The target is a HicB family protein from Eubacteriales, and the sequence shown may be only one domain of it.

Target sequence: MKNNYTYPAKIKRTVEEIVLEFVDFPNVIAIANSEEGLIEIAQEALALSILDCMDQGKEPPSASVVEEGAVYVHVWLPYYKNMAKEVYVKKTVTIPQWLDILAKENNVNFSACLVKGIKEELGI

Starting binder, a minibinder of 67 residues: NEEEDEGLSPEERERKNMLRLRIRLASRQIEAISEALARGASDPAFDRQVLADLQAQLKDLKRQLAQ

In silico complex, binder last:
Amino acid sequence: MKNNYTYPAKIKRTVEEIVLEFVDFPNVIAIANSEEGLIEIAQEALALSILDCMDQGKEPPSASVVEEGAVYVHVWLPYYKNMAKEVYVKKTVTIPQWLDILAKENNVNFSACLVKGIKEELGI
Amino acid sequence: NEEEDEGLSPEERERKNMLRLRIRLASRQIEAISEALARGASDPAFDRQVLADLQAQLKDLKRQLAQ
């Protein structure tokens, strides 16, 4: 099972919207009003389509080779699988005692804070 | 605590979370197309067809989530 998938797509831009269509998934379209939102939508749509293939017991199609005019969209599939599963792993950490006491008195969720902190460090 | 999904098997929670992701995606695209149509889209016949397909998909996804 591969974790990384890259597929070619073509983009059609108008004043009102940007449409991205995958060559190998003809029913998969990503639509956004701006360039900034388009890639995230395209990645999510692609990942969900690949997962649909797997849920049906099918292999995703082989990526086509497009010589001109394609952008290539890459997804790391475990990211989307983990979002669906919300799988948590145990990590042993230490924090200052004064912070532990204060956090417990305020019913702080240690795991949630750790996840948030790691995401901020990674820029995600 | 994930109280809204409490008592679900891992497989059922995964199914519901996947449906929520698909719903979120369809909703964002519906919003984008609706805004484009409101501003006078260049190809409104295409946009209306894609909008109709997405709306039907969203309705079906919501039905599945309720099961």

Every structure and every binding outcome described here is computed by a model, not measured at the bench.

Benchmarked against the incumbent, which at this point is the starting design, the Leu25 to Met variant is predicted to rank far lower for binding. Residue 25 sits on the binder's first helix, where Leu25 packs against Ile41, Glu44 and Ala45 of the target. With Met25 the model no longer settles on a trustworthy placement, so there are no new contacts to compare. Both side chains are hydrophobic, and the contacts alone don't explain so large a drop; the pocket may be sensitive to side-chain shape. Leu25 stays.

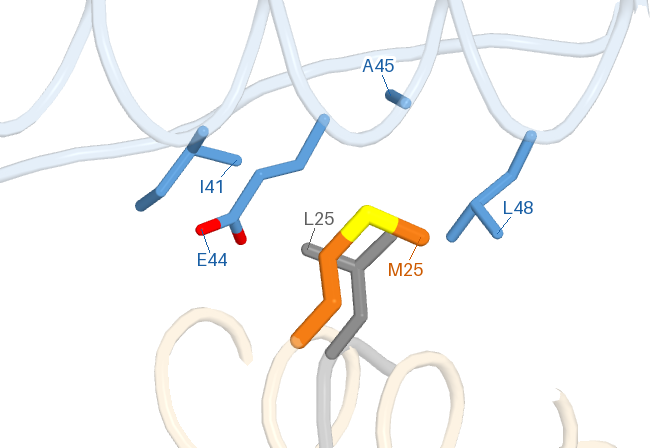
Close-up of the binder's Leu25 to Met change, with the old side chain in gray, the new one in orange and target residues Ile41, Glu44, Ala45 and Leu48 in blue. These views use one predicted model apiece and draw its polar contacts as dashes; some don't hold up in repeat predictions, and the text doesn't count them.

Assuming the binder acquires Arg22 to Leu together with Arg39 to Glu, the complex with the target is expected to be far less stable. Both positions are on the first helix. In the incumbent, Arg22 packs on target Leu48 and forms a salt bridge with target Asp52, while the side chain of Arg39 hydrogen-bonds to the backbone of target Glu16. The variant has no reliable pose. Leu22 cannot form a salt bridge, which probably hurts, but the two changes come together and neither can be blamed alone. The starting design remains the incumbent.

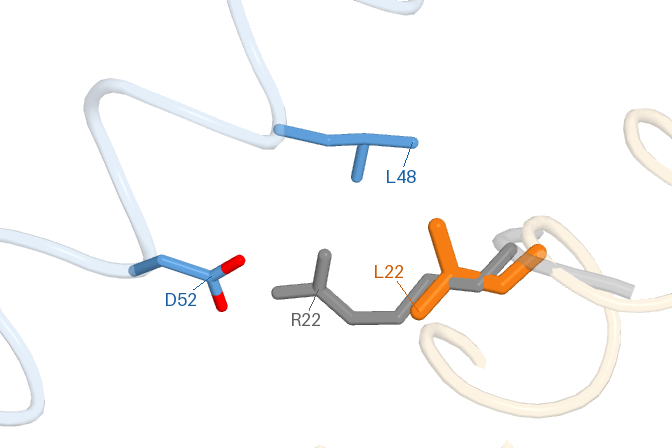
Close-up of the binder's Arg22 to Leu change, with the variant laid onto the earlier design's pose and target residues Leu48 and Asp52 shown.

For the Glu35 to Lys variant, the predicted binding affinity improves. Residue 35 is further along the first helix, where Glu35 has only a glancing contact with target Asn33. Lys35 packs against that asparagine properly, plausibly because its side chain is longer. Elsewhere, the binder's Val50 picks up a contact with target Ile29, while Arg39 gives up its hydrogen bond to the Glu16 backbone. Lys35 is carried forward in the new incumbent.

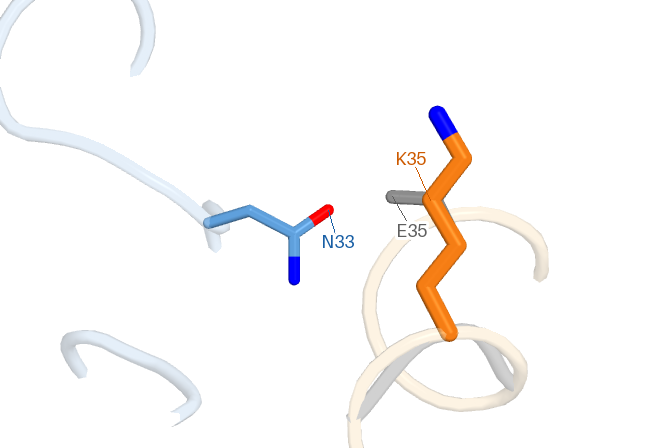
Close-up of the binder's Glu35 to Lys change, with the old binder laid onto the new pose and target residue Asn33 shown.

Against the incumbent, the Arg28 to Tyr variant is predicted to rank far lower for binding. Arg28, in the middle of the first helix, forms salt bridges with target Glu40 and Glu44. Tyr28 has no lasting contact with the target, and the whole binder shifts. Glu14 and Met18 of the binder lose their packing on target Ala84, and Lys35 loses Asn33. The likely reason is charge: tyrosine has no positive charge to offer two glutamates. Arg28 is kept.

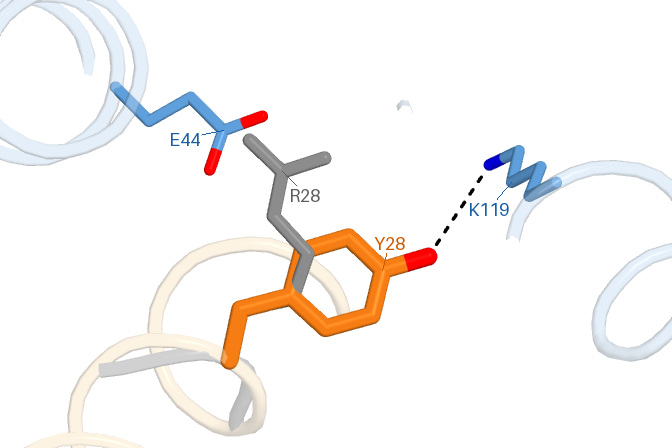
Close-up of the binder's Arg28 to Tyr change, with the old binder laid onto the new pose and target residues Glu44 and Lys119 shown.

Should the binder acquire Arg28 to Lys and Ala32 to Gln together, the complex is predicted to be more stable. Lys28 keeps the salt bridge with target Glu44 and packs on it, though the one with Glu40 is gone. One helical turn on, Ala32 packs on target Ile31 and Ala32, and its backbone hydrogen-bonds to target Asn33. Gln32 instead uses its side chain to hydrogen-bond to the backbones of target Ile29 and Ile31, and it packs on Ile41. The pose shifts as well: the binder's Leu21 trades target Met83 for Tyr80 and Ala84, Arg22 gains Leu51, and Glu14 lets go of Ala84 and Lys85. The polar side chain of glutamine probably helps by bonding to the strand, but the two changes are not separated. Both are carried forward.

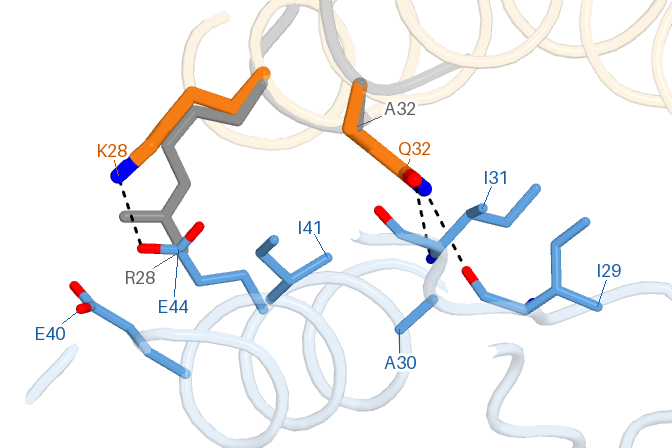
Close-up of the binder's Arg28 to Lys and Ala32 to Gln changes, with the old binder laid onto the new pose and target residues Ile29, Ala30, Ile31, Glu40, Ile41 and Glu44 shown.

For the Arg24 to Glu variant, the predicted affinity declines sharply. In the incumbent, Arg24 on the first helix packs against target Met83. Glu24 makes no steady contact, and the pose moves. The binder's Leu21 loses target Ala84, Lys28 loses its packing on Glu44, and Gln32 loses its bond to the Ile29 backbone. Reversing the charge on a helix that faces target glutamates and aspartates is a plausible cause. Arg24 stays.

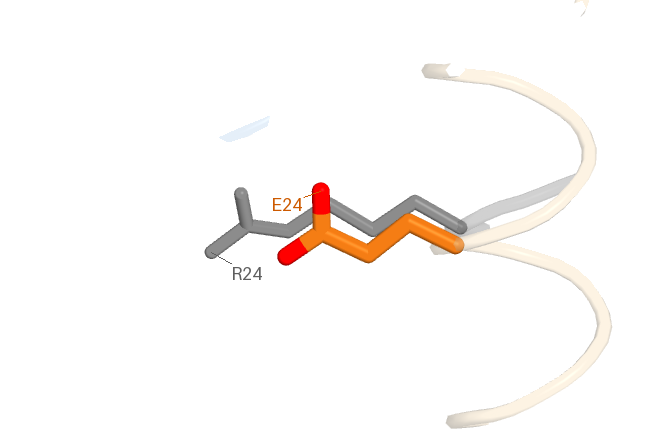
Close-up of the binder's Arg24 to Glu change, with the old binder laid onto the new pose and no target residue close enough to be drawn.

Set beside the incumbent, the Gln32 to Asp variant is predicted to rank far lower for binding. Gln32 is the residue whose side chain bonds to the backbones of target Ile29 and Ile31 while packing on Ile41. With Asp32 the model finds no dependable pose. Aspartate is shorter and negatively charged, so it probably cannot replace those contacts. Gln32 stays.

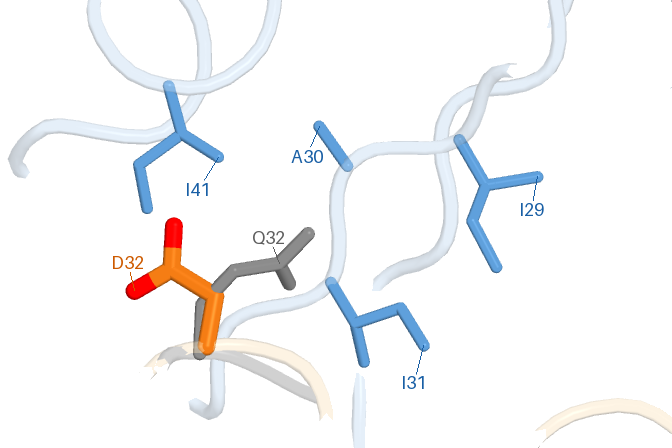
Close-up of the binder's Gln32 to Asp change, with the variant laid onto the earlier design's pose and target residues Ile29, Ala30, Ile31 and Ile41 shown.

If the binder acquires Met18 to Arg along with Gln32 to Asp, the complex is expected to be far less stable. Met18, near the start of the interface on the first helix, packs on target Leu51 and Lys81. Arg18 keeps Leu51 and gains a salt bridge with target Asp55. Asp32 packs on target Ala32 and Asn33, with its backbone hydrogen-bonded to Asn33, but the side-chain bonds made by Gln32 are gone. The binder shifts, and its Leu21 moves from target Tyr80 and Ala84 back to Met83. The new salt bridge evidently does not make up for the rest. Since Asp32 also fares badly alone, this variant says little about Arg18 itself. Neither change is kept.

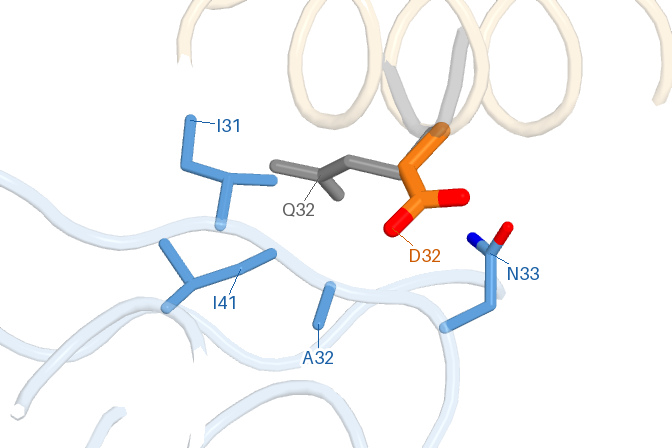
Close-up of the binder's Gln32 to Asp change as made in this pair, with the old binder laid onto the new pose and target residues Ile31, Ala32, Asn33 and Ile41 shown.

For the variant with Ser42 to Asn and Val50 to Gln, the modelled affinity declines by a wide margin. Ser42 lies in the loop between the binder's two helices and holds target Glu17 twice, with a hydrogen bond from its backbone and another from its side chain. Val50, on the second helix, only brushes target Asn27 and Ile29. The variant has no credible pose. Asparagine is bulkier than serine and may not fit the loop's close contact, but the pairing leaves the cause open. Ser42 and Val50 remain.

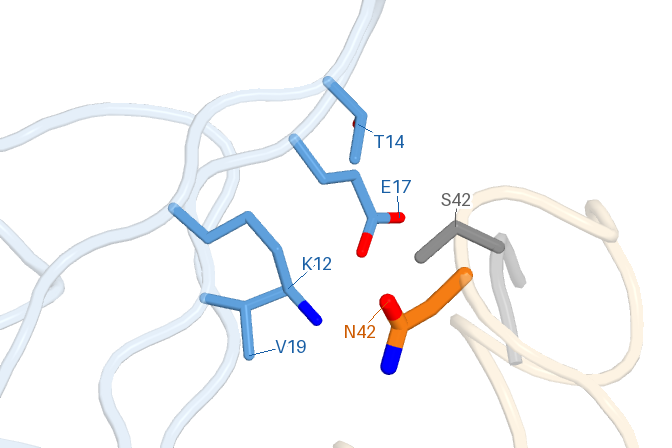
Close-up of the binder's Ser42 to Asn change, with target residues Lys12, Thr14, Glu17 and Val19 shown.

Benchmarked against the incumbent, the Ile33 to Val variant is predicted to rank far lower for binding. Ile33, on the first helix, packs on target Ile29. Val33 makes no lasting contact there. Other contacts go too: the bond from Gln32 to the Ile29 backbone, and both hydrogen bonds from Ser42 to Glu17. Valine is one carbon smaller, which probably leaves it short of the target's hydrophobic strand. Ile33 stays.

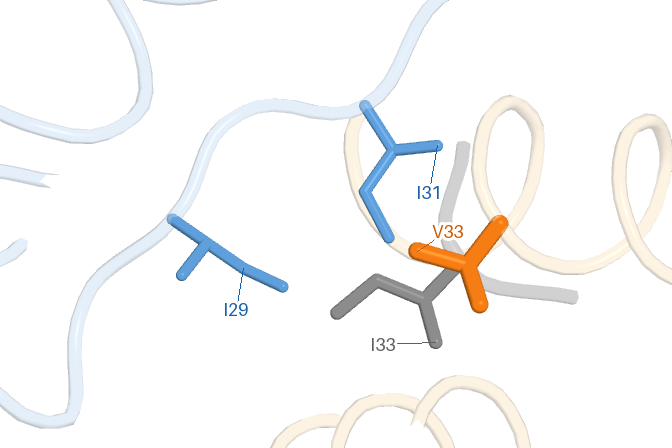
Close-up of the binder's Ile33 to Val change, with target residues Ile29 and Ile31 shown.

With Gln29 to Ile, the complex is predicted to be about as stable as before. Gln29, on the first helix, packs on target Ala45. Ile29 does the same and also reaches target Leu48, but the binder's Gln32 loses its bond to the backbone of target Ile29. The gain and the loss may roughly cancel. The change is not carried forward.

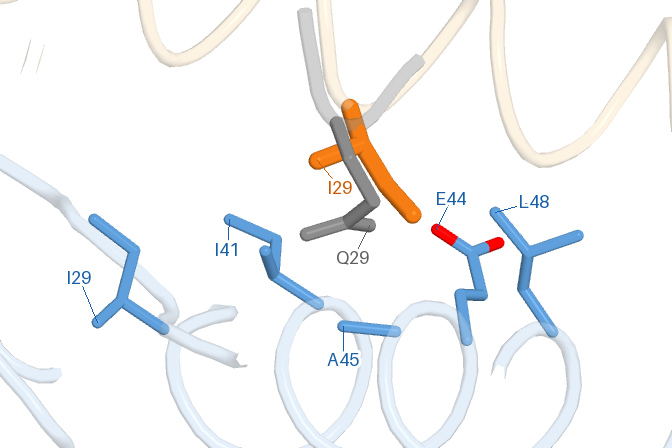
Close-up of the binder's Gln29 to Ile change, with target residues Ile29, Ile41, Glu44, Ala45 and Leu48 shown.

For the variant with Gln49 to Arg and Gln57 to His, the predicted affinity improves. Both positions are on the second helix. Residue 49 has no steady target contact before or after. Gln57 only grazes target Leu48 and Asp52, whereas His57 packs on Asp52 and hydrogen-bonds to it. The binder's Arg22 also gains packing on Asp52, while Met18 loses Leu51. The new contacts point towards His57, whose polar ring suits an acidic partner, but no variant tests it without Arg49. Both changes join the incumbent.

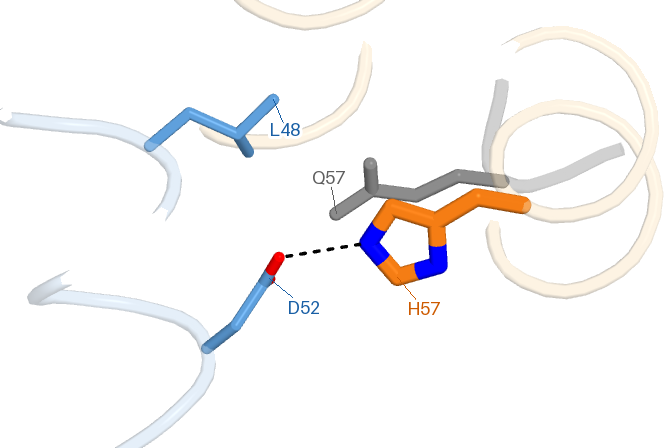
Close-up of the binder's Gln57 to His change, with target residues Leu48 and Asp52 shown.

Measured against the new incumbent, the Gln64 to Asn variant is predicted to rank about equally for binding. Gln64, near the end of the second helix, just reaches target Asp55, and the shorter Asn64 makes no lasting contact. So slight a touch probably contributes little. Gln64 is kept.

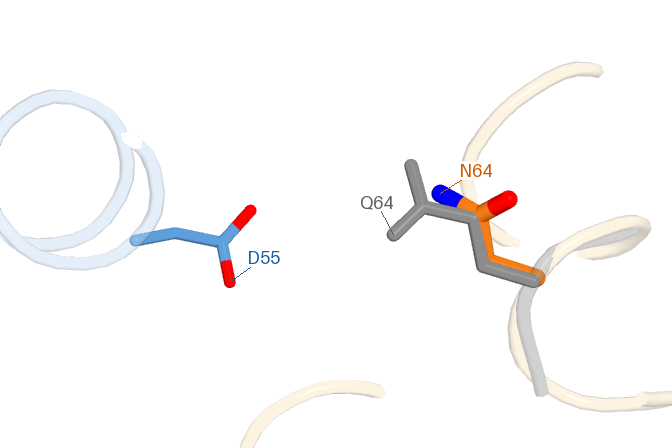
Close-up of the binder's Gln64 to Asn change, with target residue Asp55 shown.

Assuming Gln29 to Met and Arg49 to Lys, the complex is expected to be about as stable as before. Met29 still packs on target Ala45 and adds Glu44. Lys49, like Arg49, touches nothing on the target steadily and keeps the positive charge. Neither change is carried forward.

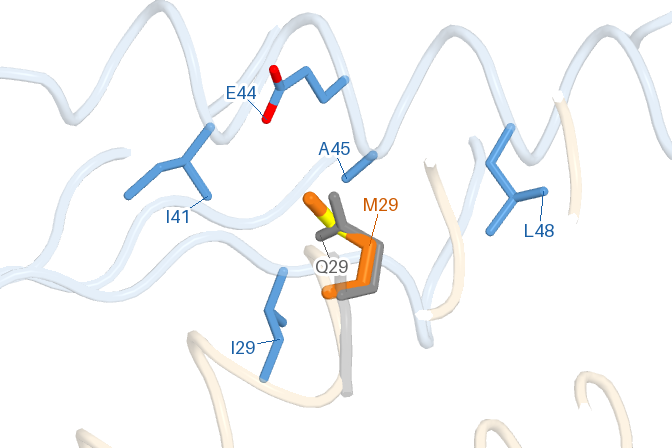
Close-up of the binder's Gln29 to Met change, with target residues Ile29, Ile41, Glu44, Ala45 and Leu48 shown.

For the Asp47 to Ala variant, the predicted affinity roughly holds steady. Asp47, early in the second helix, lies close to target Glu17, a pairing of like charges. Ala47 removes the clash but makes no steady contact of its own. The repulsion is probably too weak to matter much. Asp47 stays.

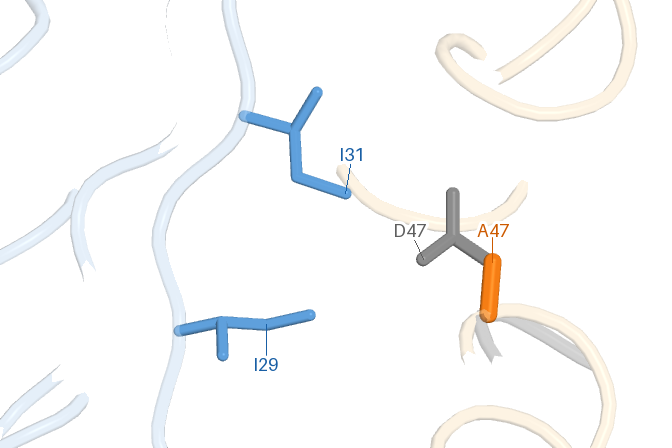
Close-up of the binder's Asp47 to Ala change, with target residues Ile29 and Ile31 shown.

Compared with the incumbent, the variant with Lys28 to Arg and Asp47 to Ala is predicted to rank about equally for binding. Arg28 packs on target Glu44 and keeps the salt bridge, just as Lys28 does, and Ala47 again only removes the like charge near Glu17. Either basic side chain seems able to serve Glu44. The incumbent is unchanged.

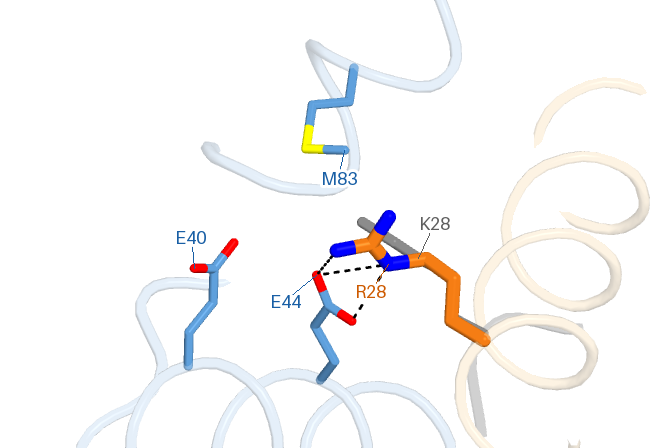
Close-up of the binder's Lys28 to Arg change, with target residues Glu40, Glu44 and Met83 shown.

Given Leu21 to Tyr and Asp43 to Lys, the complex is predicted to be far less stable. Leu21, on the first helix, packs on target Leu51, Tyr80 and Ala84. Tyr21 keeps all three and adds Met83. In the loop, Lys43 forms a salt bridge with target Glu21 but sits near the like charge of target Lys12. The binder's Ile33 loses target Ile31, and Ser42 loses its packing on Glu17. Those losses are modest, and the contacts don't really account for the size of the drop. Leu21 and Asp43 stay.

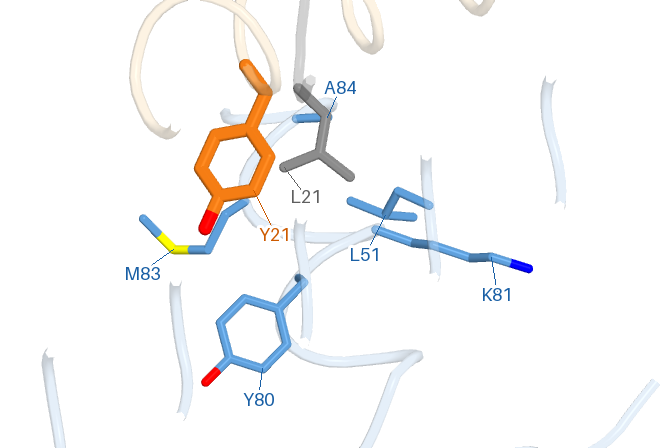
Close-up of the binder's Leu21 to Tyr change, with target residues Leu51, Tyr80, Lys81, Met83 and Ala84 shown.

For the variant with Arg24 to Asn and Gln32 to Lys, the computed affinity declines severely. Arg24 has only a light touch on target Met83 here, and Asn24 has no steady contact. The side chain of Lys32 bonds to the backbone of target Ile31 and packs on that residue, but the bond to Ile29 and the packing on Ile41 are lost. The binder takes up a different pose. Losing half of Gln32's hydrogen bonding may contribute, though the pair cannot be untangled. Neither change is kept.

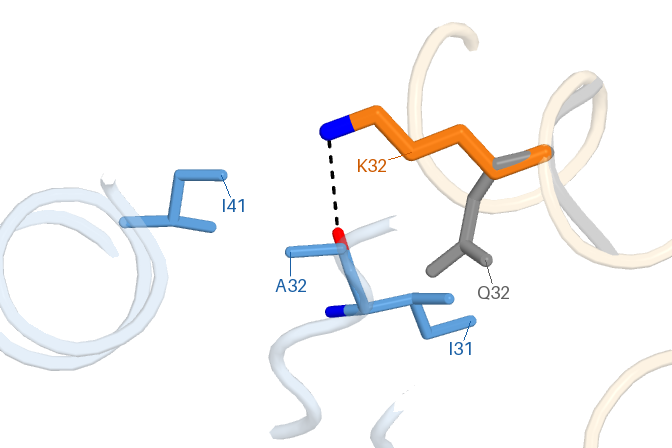
Close-up of the binder's Gln32 to Lys change, with the old binder laid onto the new pose and target residues Ile31, Ala32 and Ile41 shown.

Benchmarked against the incumbent, the variant with Glu2 to Ala and Ile33 to Ala is predicted to rank far lower for binding. Glu2, in the loose stretch before the first helix, barely meets target Tyr88. Ile33 packs on target Ile29 and Ile31. No trustworthy pose remains. Alanine is much smaller than isoleucine and probably leaves that hydrophobic contact empty, although Glu2 changes at the same time. The incumbent stands.

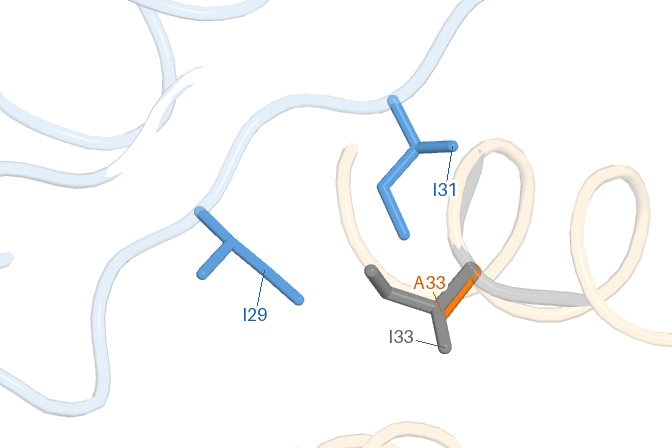
Close-up of the binder's Ile33 to Ala change, with the variant laid onto the earlier design's pose and target residues Ile29 and Ile31 shown.

The overall best is therefore the design carrying Lys28, Gln32, Lys35, Arg49 and His57, which is predicted to bind far better than the starting binder.

Final binder sequence: NEEEDEGLSPEERERKNMLRLRIRLASKQIEQISKALARGASDPAFDRRVLADLQAHLKDLKRQLAQ

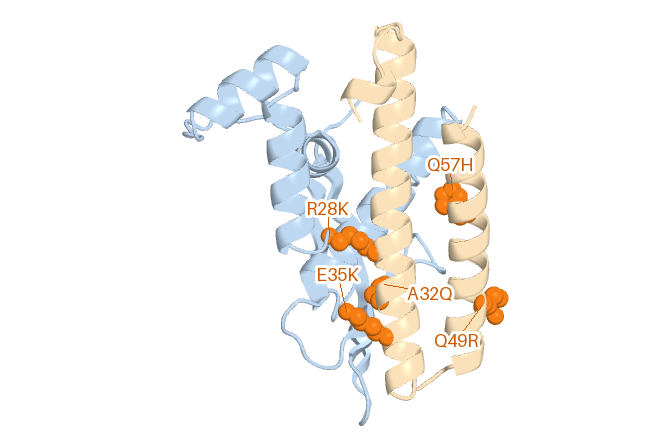
The whole final complex, with the target in pale blue, the binder in pale orange and the side chains that differ from the start as orange spheres.

The predictions favor a binder whose first helix does most of the work, with the loop and second helix adding support. Against the target's acidic helix, they favor positive charge. Residue 28 should be Lys or Arg to pair with Glu44, and Tyr is a poor choice. Arg22 forms salt bridges with Asp52 and Asp55 in the final model, though its loss was tried only alongside another change. Arg24 is best left basic: Glu fares badly alone, and Asn does so in a pair.

Against the strand at Ile29 and Ile31, position 32 favors Gln, a neutral side chain that bonds to both backbones. Asp is to be avoided, and Lys did poorly in its one pairing. Position 33 wants the full size of Ile, since Val alone is too much of a cut. Leu25 should stay Leu, even against Met. Leu21 looks worth keeping too, with the doubt that Tyr was tried only with Lys43. Ser42 holds Glu17 and is safest unchanged, though it too was tested only in a pair.

Lys35 is favored over Glu on its own evidence, although its contact with Asn33 is not among the steady ones in the final model. His57 is a promising partner for Asp52, with credit shared with Arg49. Positions 29, 47 and 64 tolerate the changes tried, so they offer room for other needs but little expected gain.